# Side-chain replacements in a minibinder against a DUF960 protein

The target is a DUF960 domain-containing protein from Clostridiaceae.

Target sequence: MDRKMFSGNRYMTKGIQTFLRPDLQILLWDLIDGLDVEKDYLQVFKLEMKEEDLKLTHQQENPDYSVSYTVKVDHPSIHQEEKIFVIDDGDYATMMFASEY

Starting binder sequence: SLSPEEAMREFREQFREYKRIKREILESPLPPKEKIQAFIKEAFRFGPLHQIINAQLQLAEEEGAYSEEEVEELEEAFEEMREDVRFAARALKQ

Computed backbone of the complex, before any changes:
Amino acid sequence: MDRKMFSGNRYMTKGIQTFLRPDLQILLWDLIDGLDVEKDYLQVFKLEMKEEDLKLTHQQENPDYSVSYTVKVDHPSIHQEEKIFVIDDGDYATMMFASEY
Amino acid sequence: SLSPEEAMREFREQFREYKRIKREILESPLPPKEKIQAFIKEAFRFGPLHQIINAQLQLAEEEGAYSEEEVEELEEAFEEMREDVRFAARALKQ
């Protein structure tokens, strides 16, 4: 109750550091920061390549939230699809691929 | 793999092109909403350049690959692109 979600130091796994472009990392953090609803400790992002477009879906469970965005990219940012978690553990939060969880 | 000098030249060429494109959008006759959409597209299209700059900054830190002036140049470009992406991200939510 007394803490705000995602207010601590922000970390990423080696996987994110190596394979997710900085512009997409920045986008995901900004989507969390810009939430107009109460933030759940677990933020879920689904990234899907559809021809020239990257489809990004941002979800959390409590309160229920799901919003999708489309971003045009000329260069593939991911192979086909990825799921990314951003998890608040109190003093810090970590961005990781779901496969690293 | 490019030498530090070759990588710096490539970065300058790509960053110059990025800045030229942003100026072209700003100065175009497009309505404001369409300028914003064009800007969003370009900010994310140049994500690979942003990634290259990040890699160069890591090499500077780990191996001393670049002069103090070159590091400052890379840091300034990184921050410009970071702020552009943040702006694009906020605009995308509209």

Every structure and every effect on binding described here comes from a computational prediction, and none has been measured.

## 1. K93Y

K93Y, in the binder's third helix, is predicted to impair binding severely. The lysine forms a salt bridge with target D30, donates a hydrogen bond to its backbone, and rests against target L31 and Y69. Tyrosine keeps these neighbours and still hydrogen-bonds to D30, but it is neutral and cannot form the salt bridge. This suggests that the positive charge matters, although the rigid ring may carry a cost of its own.

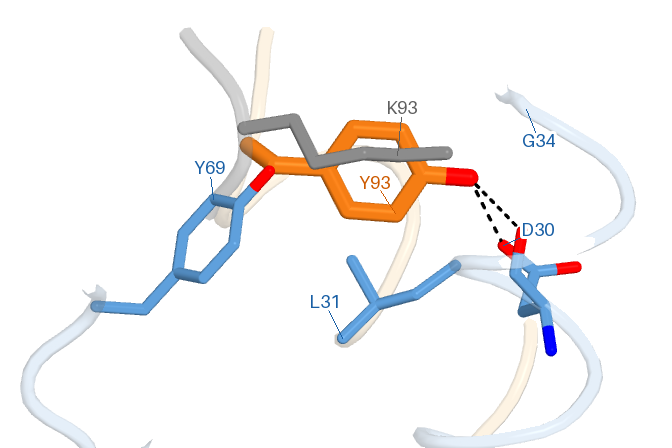
K93Y, with the old side chain in gray, the new one in orange, and target D30, L31, G34 and Y69 in blue. In every panel, a dashed line is a polar contact in that particular model; the text follows the consensus of the predictions, so the two can differ.

## 2. R45P/G47D

The predicted effect of R45P/G47D, both in the second helix, is strongly negative. In the parent sequence, binder R45 forms a salt bridge with target D74, while binder G47 only grazes target R21 and D23. The variant cannot be placed reliably on the target, so its contacts are unknown. Proline may distort the helix, and aspartate may crowd the site or repel D23; either replacement could be responsible.

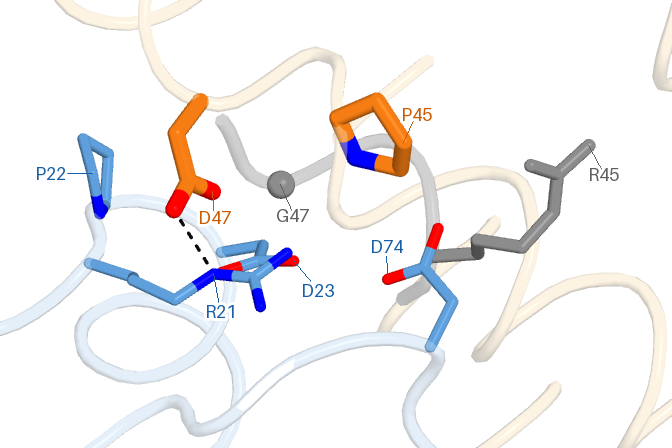
R45P/G47D with target R21, P22, D23 and D74.

## 3. R45K/A89V

R45K/A89V is predicted to impair binding greatly. Lysine retains the charge that binder R45 offers to target D74. Binder A89, in the third helix, lies against target L27 and D30, and valine brings a branched side chain that is both wider and less suited to a helix. No dependable bound structure emerges. Crowding at position 89 is plausible, but the pair does not separate it from the loss of arginine.

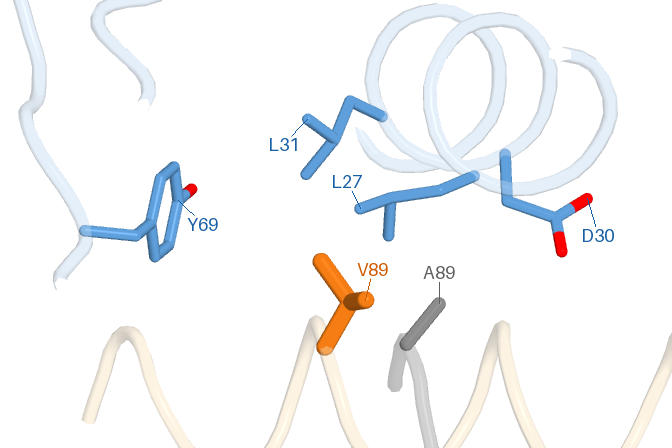
A89V with target L27, D30, L31 and Y69.

## 4. K93I

With K93I, the predicted effect on binding is negative. Isoleucine touches target D30 and L31 but gives up the lysine's salt bridge, its backbone hydrogen bond and its contact with target Y69. Nearby, binder R86 takes over from binder R90 as a salt-bridge partner of D30. That exchange apparently does not compensate for a shorter, uncharged side chain at position 93.

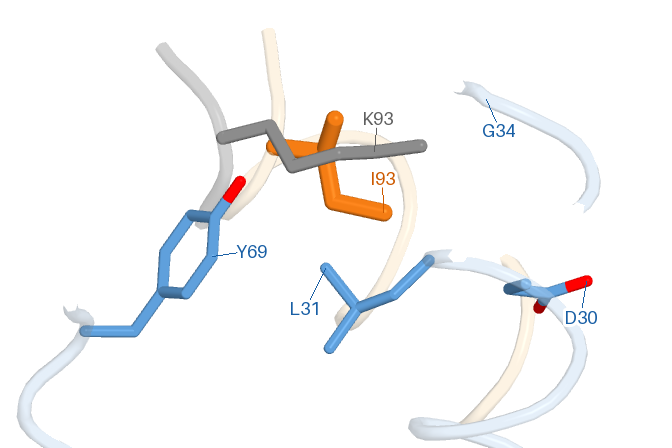
K93I beside target D30, L31, G34 and Y69.

## 5. K41H/V85L

Together, K41H/V85L have a large negative effect on predicted binding. Binder K41, in the second helix, makes only marginal contact with target K72, whereas binder V85, in the third, sits against D23 and I26 on a target helix. The variant's position on the target is uncertain. Position 85 is the likelier cause because it is more closely engaged and leucine needs more room, though neither replacement is tested alone.

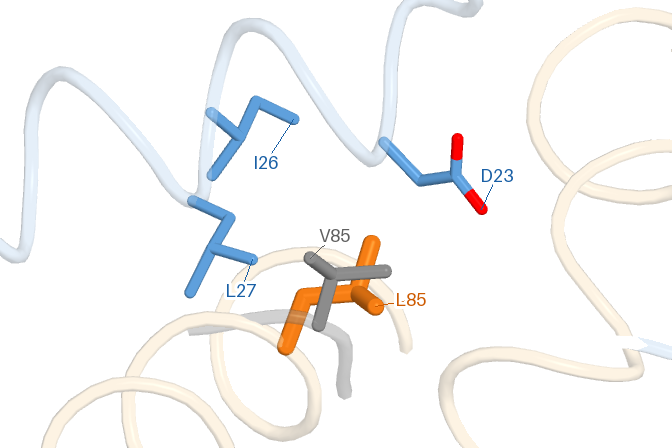
V85L with target D23, I26 and L27.

## 6. A43M/R90N

A43M/R90N is predicted to impair binding. Binder position 43, in the second helix, just brushes target D23 as either alanine or methionine. In the third helix, asparagine loses the salt bridge from R90 to target D30 and finds no lasting contact in its place.

The surrounding interface also shifts. Binder F44 gains target L24 and V73, and binder V85 gains target L27, while binder Q51 loses target R21 and binder A89 loses L27. The missing charge pair may explain the decline, but so may a repositioning caused by methionine.

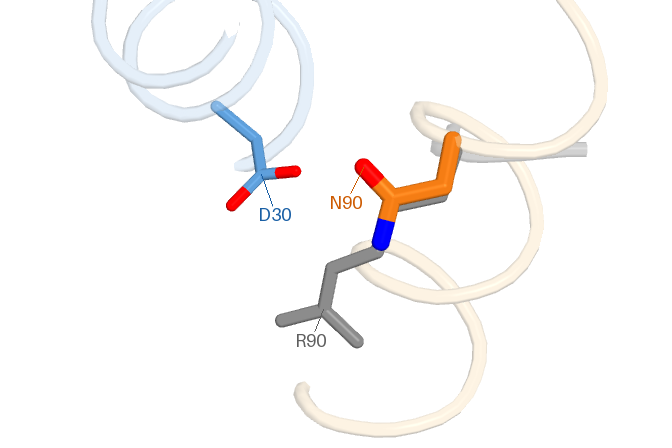
R90N with target D30.

## 7. H50F/L92Q

For H50F/L92Q, the prediction is a severe impairment of binding. In the parent sequence, binder H50 in the second helix meets target P22, and binder L92 in the third meets Y69 on a target strand. The variant has no trustworthy docked arrangement. Polar glutamine may be a poorer partner for the tyrosine ring, or phenylalanine may fit less well beside P22, and the two effects cannot be told apart.

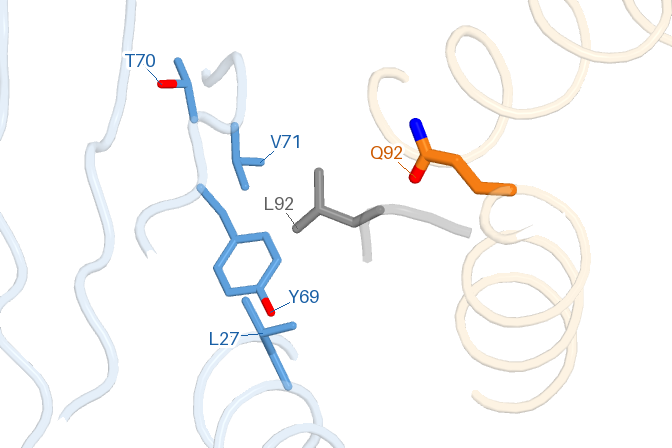
L92Q, laid onto the parent's pose, with target L27, Y69, T70 and V71.

## 8. G47N

G47N alone is predicted to impair binding sharply. Binder G47 hardly contacts target R21 and D23, yet with asparagine there the complex is no longer modelled with confidence. Glycine has no side chain and can adopt backbone shapes that are difficult for most residues. It may therefore let the second helix approach the target closely, which would make it important despite its scant contacts.

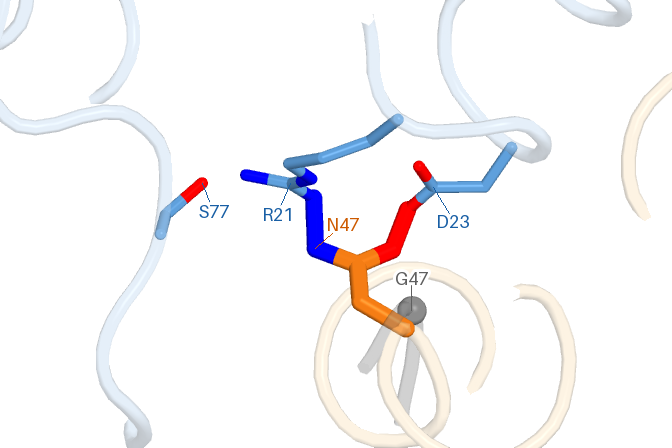
G47N near target R21, D23 and S77.

## 9. K93W

The predicted effect of K93W is strongly negative. Tryptophan cannot reproduce the lysine's salt bridge with target D30, and its broad ring system may be hard to accommodate beside target L31 and Y69. Without a reliable placement this remains an inference, but it agrees with K93Y and K93I: each removes the charge, and the aromatic replacements fare worse than isoleucine.

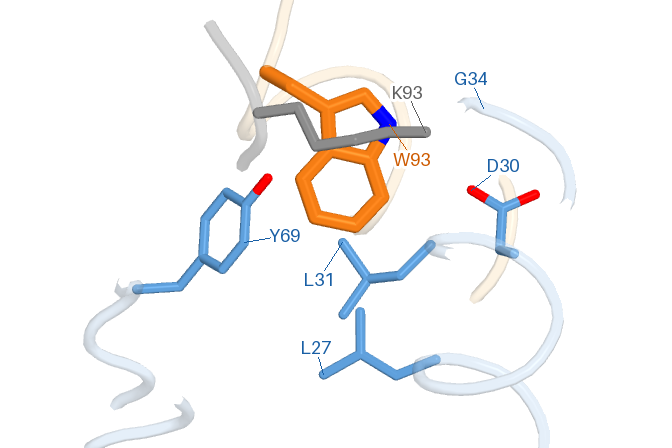
K93W with target L27, D30, L31, G34 and Y69.

## 10. R45Y

R45Y leaves predicted binding essentially unchanged. The arginine's salt bridge with target D74 disappears, but tyrosine lies against both V73 and D74 of the target. Binder P48 also gains contact with D74, and binder K93 reaches target G34 and hydrogen-bonds to its backbone. These additions may offset the lost charge pair, which appears dispensable here. The replacement is not carried forward.

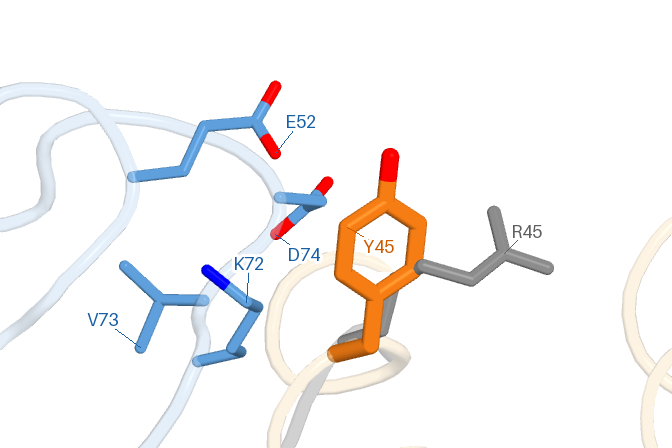
R45Y with target E52, K72, V73 and D74.

## 11. G47E/A89L

G47E/A89L is predicted to impair binding heavily. Both replacements enlarge small binder residues: G47 near target R21 and D23, and A89 against target L27 and D30. Glutamate also brings a negative charge toward D23. No clear binding mode results, so crowding is only a possible explanation, though it fits the earlier variants at both positions.

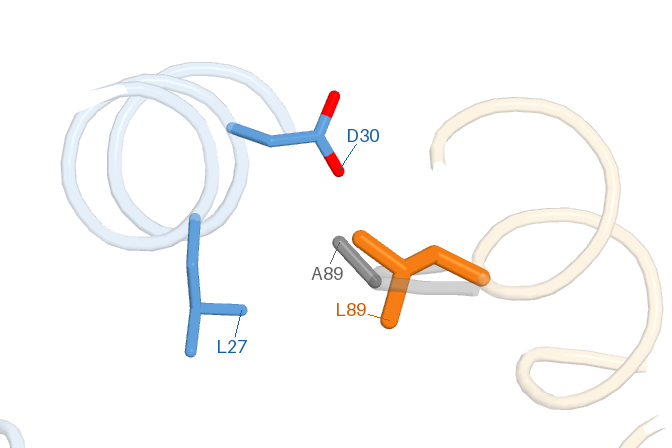
A89L, superimposed on the parent's pose, with target L27 and D30.

## 12. F44L/K93E

A large negative effect is predicted for F44L/K93E. Binder F44, in the second helix, nestles among target D23, L27 and V71 and makes a backbone hydrogen bond to target R21. Leucine is hydrophobic too, but offers less surface. At binder position 93, glutamate reverses the charge facing target D30. The variant's contacts cannot be established; repulsion from D30 is likely, and losing the ring may add to it.

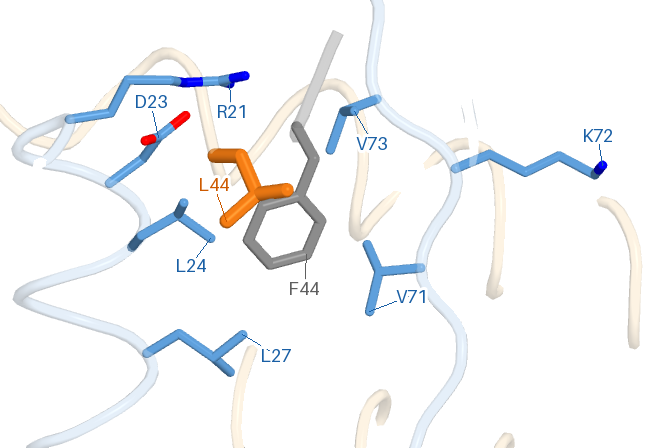
F44L among target R21, D23, L24, L27, V71, K72 and V73.

## 13. F44Q/G47H

F44Q/G47H is expected to impair binding greatly. Glutamine puts a polar amide where the binder's phenyl ring covers hydrophobic target L27 and V71, and histidine adds a ring where glycine skims target R21 and D23. The prediction settles on no convincing complex. Because G47N alone is so damaging, this pair cannot show how much the loss of F44 costs.

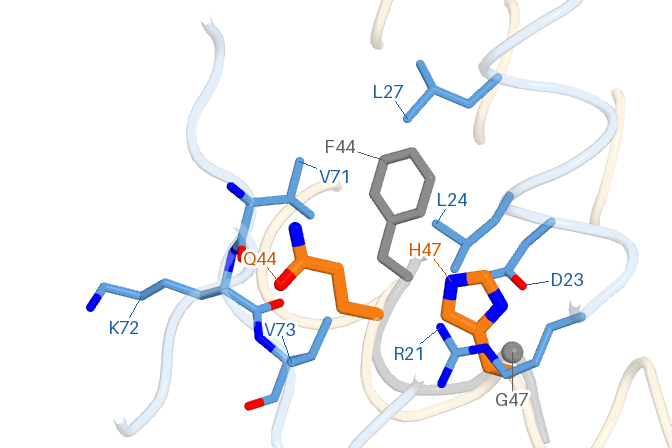
F44Q/G47H, laid onto the parent's pose, with target R21, D23, L24, L27, V71, K72 and V73.

## 14. R45Y/G47N

The predicted effect of R45Y/G47N is strongly negative. The parent's contacts, from binder R45 to target D74 and faintly from binder G47 to target R21 and D23, give way to an uncertain placement. Here both replacements have been tested singly: R45Y is about neutral and G47N is very harmful. The asparagine is thus the probable cause, and tyrosine does not rescue it.

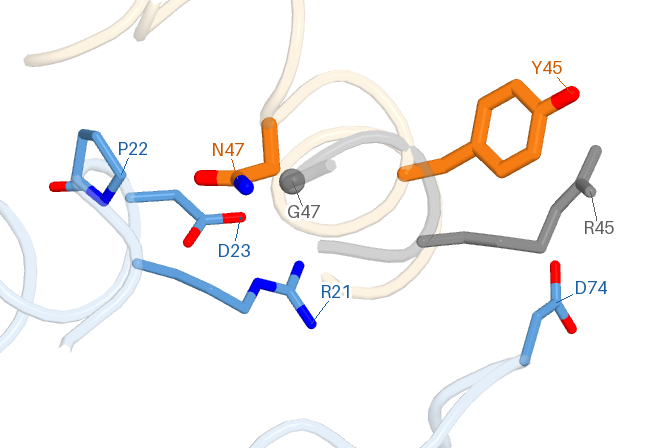
R45Y/G47N with target R21, P22, D23 and D74.

## 15. K93R

K93R is predicted to improve binding. Arginine preserves the salt bridge with target D30 and the contacts with target L31 and Y69, and it extends to target G34, although the hydrogen bond to the D30 backbone is absent in this model. Its longer side chain and flat, charged tip probably cover more of the target helix while keeping the charge that the other replacements here remove. This variant becomes the parent sequence.

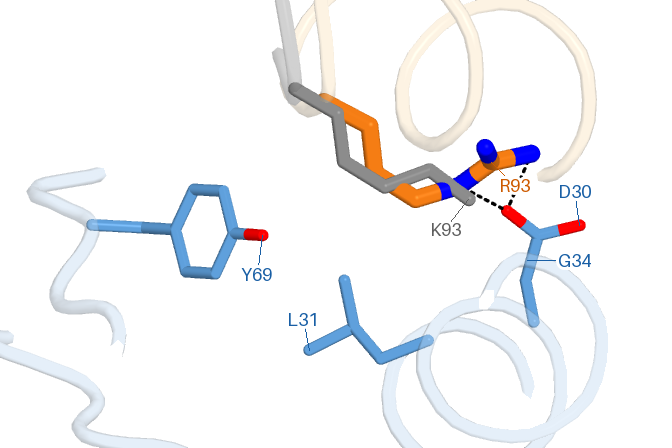
K93R with target D30, L31, G34 and Y69.

## 16. A43V

Added to K93R, A43V has a positive predicted effect on binding. Valine, like alanine, makes only glancing contact with target D23, so the contacts do not explain the gain. A modestly larger hydrophobic group might steady the binder's second helix next to F44, but that is conjecture. The parent sequence now carries A43V/K93R.

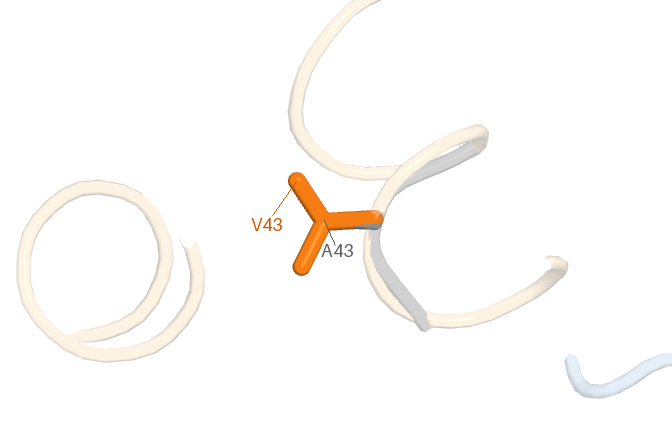
A43V, with no target residue close enough to be drawn.

## 17. V85M

V85M is predicted to impair binding severely. The binder's compact valine fits against target D23 and I26, and with the longer methionine no reliable complex is obtained. This single replacement shows that position 85 is sensitive in its own right. Taken with K41H/V85L, it suggests a shallow site where a hydrophobic side chain must also be short. The parent sequence keeps V85.

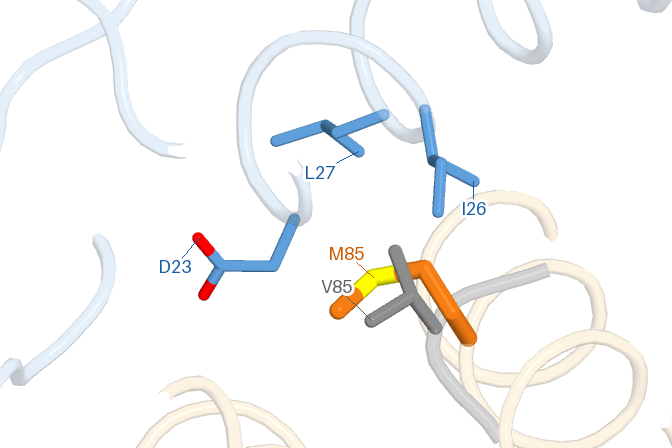
V85M beside target D23, I26 and L27.

## 18. A55D/R82A

For A55D/R82A, the predicted effect is positive. Binder position 55, in the second helix, has no persistent target contact before or after. In the third helix, R82 leans on target I26, which alanine scarcely reaches. Binder R86 now settles against target I26 and D30, and binder P48 regains its contact with target H75. Shortening residue 82 may make room for R86 one helical turn away, but neither replacement can be credited alone. Both are carried forward.

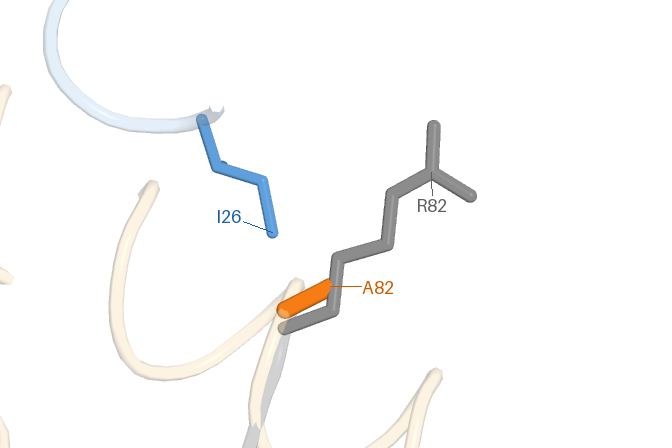
R82A with target I26.

## What this target wants from a binder

The best design is A43V/A55D/R82A/K93R. Its interface is modelled with confidence, and its predicted binding is far better than that of the starting sequence.

Final binder sequence: SLSPEEAMREFREQFREYKRIKREILESPLPPKEKIQAFIKEVFRFGPLHQIINDQLQLAEEEGAYSEEEVEELEEAFEEMAEDVRFAARALRQ

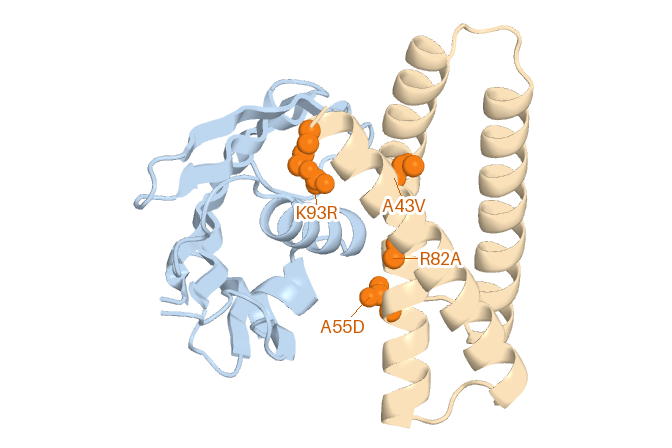
The whole final complex, with the target in pale blue, the binder in pale orange, and side chains that differ from the start as orange spheres.

The predictions favor an interface carried by the binder's second and third helices. On the second, F44 covers target D23, L24, L27 and V71 and makes a backbone hydrogen bond to target R21. A large hydrophobic ring seems suited here, though it is never replaced alone. Binder R45 and P48 meet the target loop at D74 and H75, and position 45 accepts tyrosine as well as arginine. Binder H50, Q51, N54 and F78 gather around target P22.

On the third helix, the predictions favor compact side chains against the target helix: valine at 85, facing D23, I26 and L27, and probably alanine at 89, facing D30. Binder L92 supplies hydrophobic contact with target Y69 and V71. Position 93 needs a long, positively charged side chain to pair with target D30, with arginine preferred over lysine. Valine is favored at binder position 43, and D55 and A82 are favored as a pair, with binder R86 lying across target I26 and D30.

The clearest things to avoid in the binder are replacing G47, lengthening residue 85 and removing the positive charge at 93. Evidence from paired replacements also cautions against proline at 45, larger residues at 89, a polar residue at 92 and loss of the ring at 44.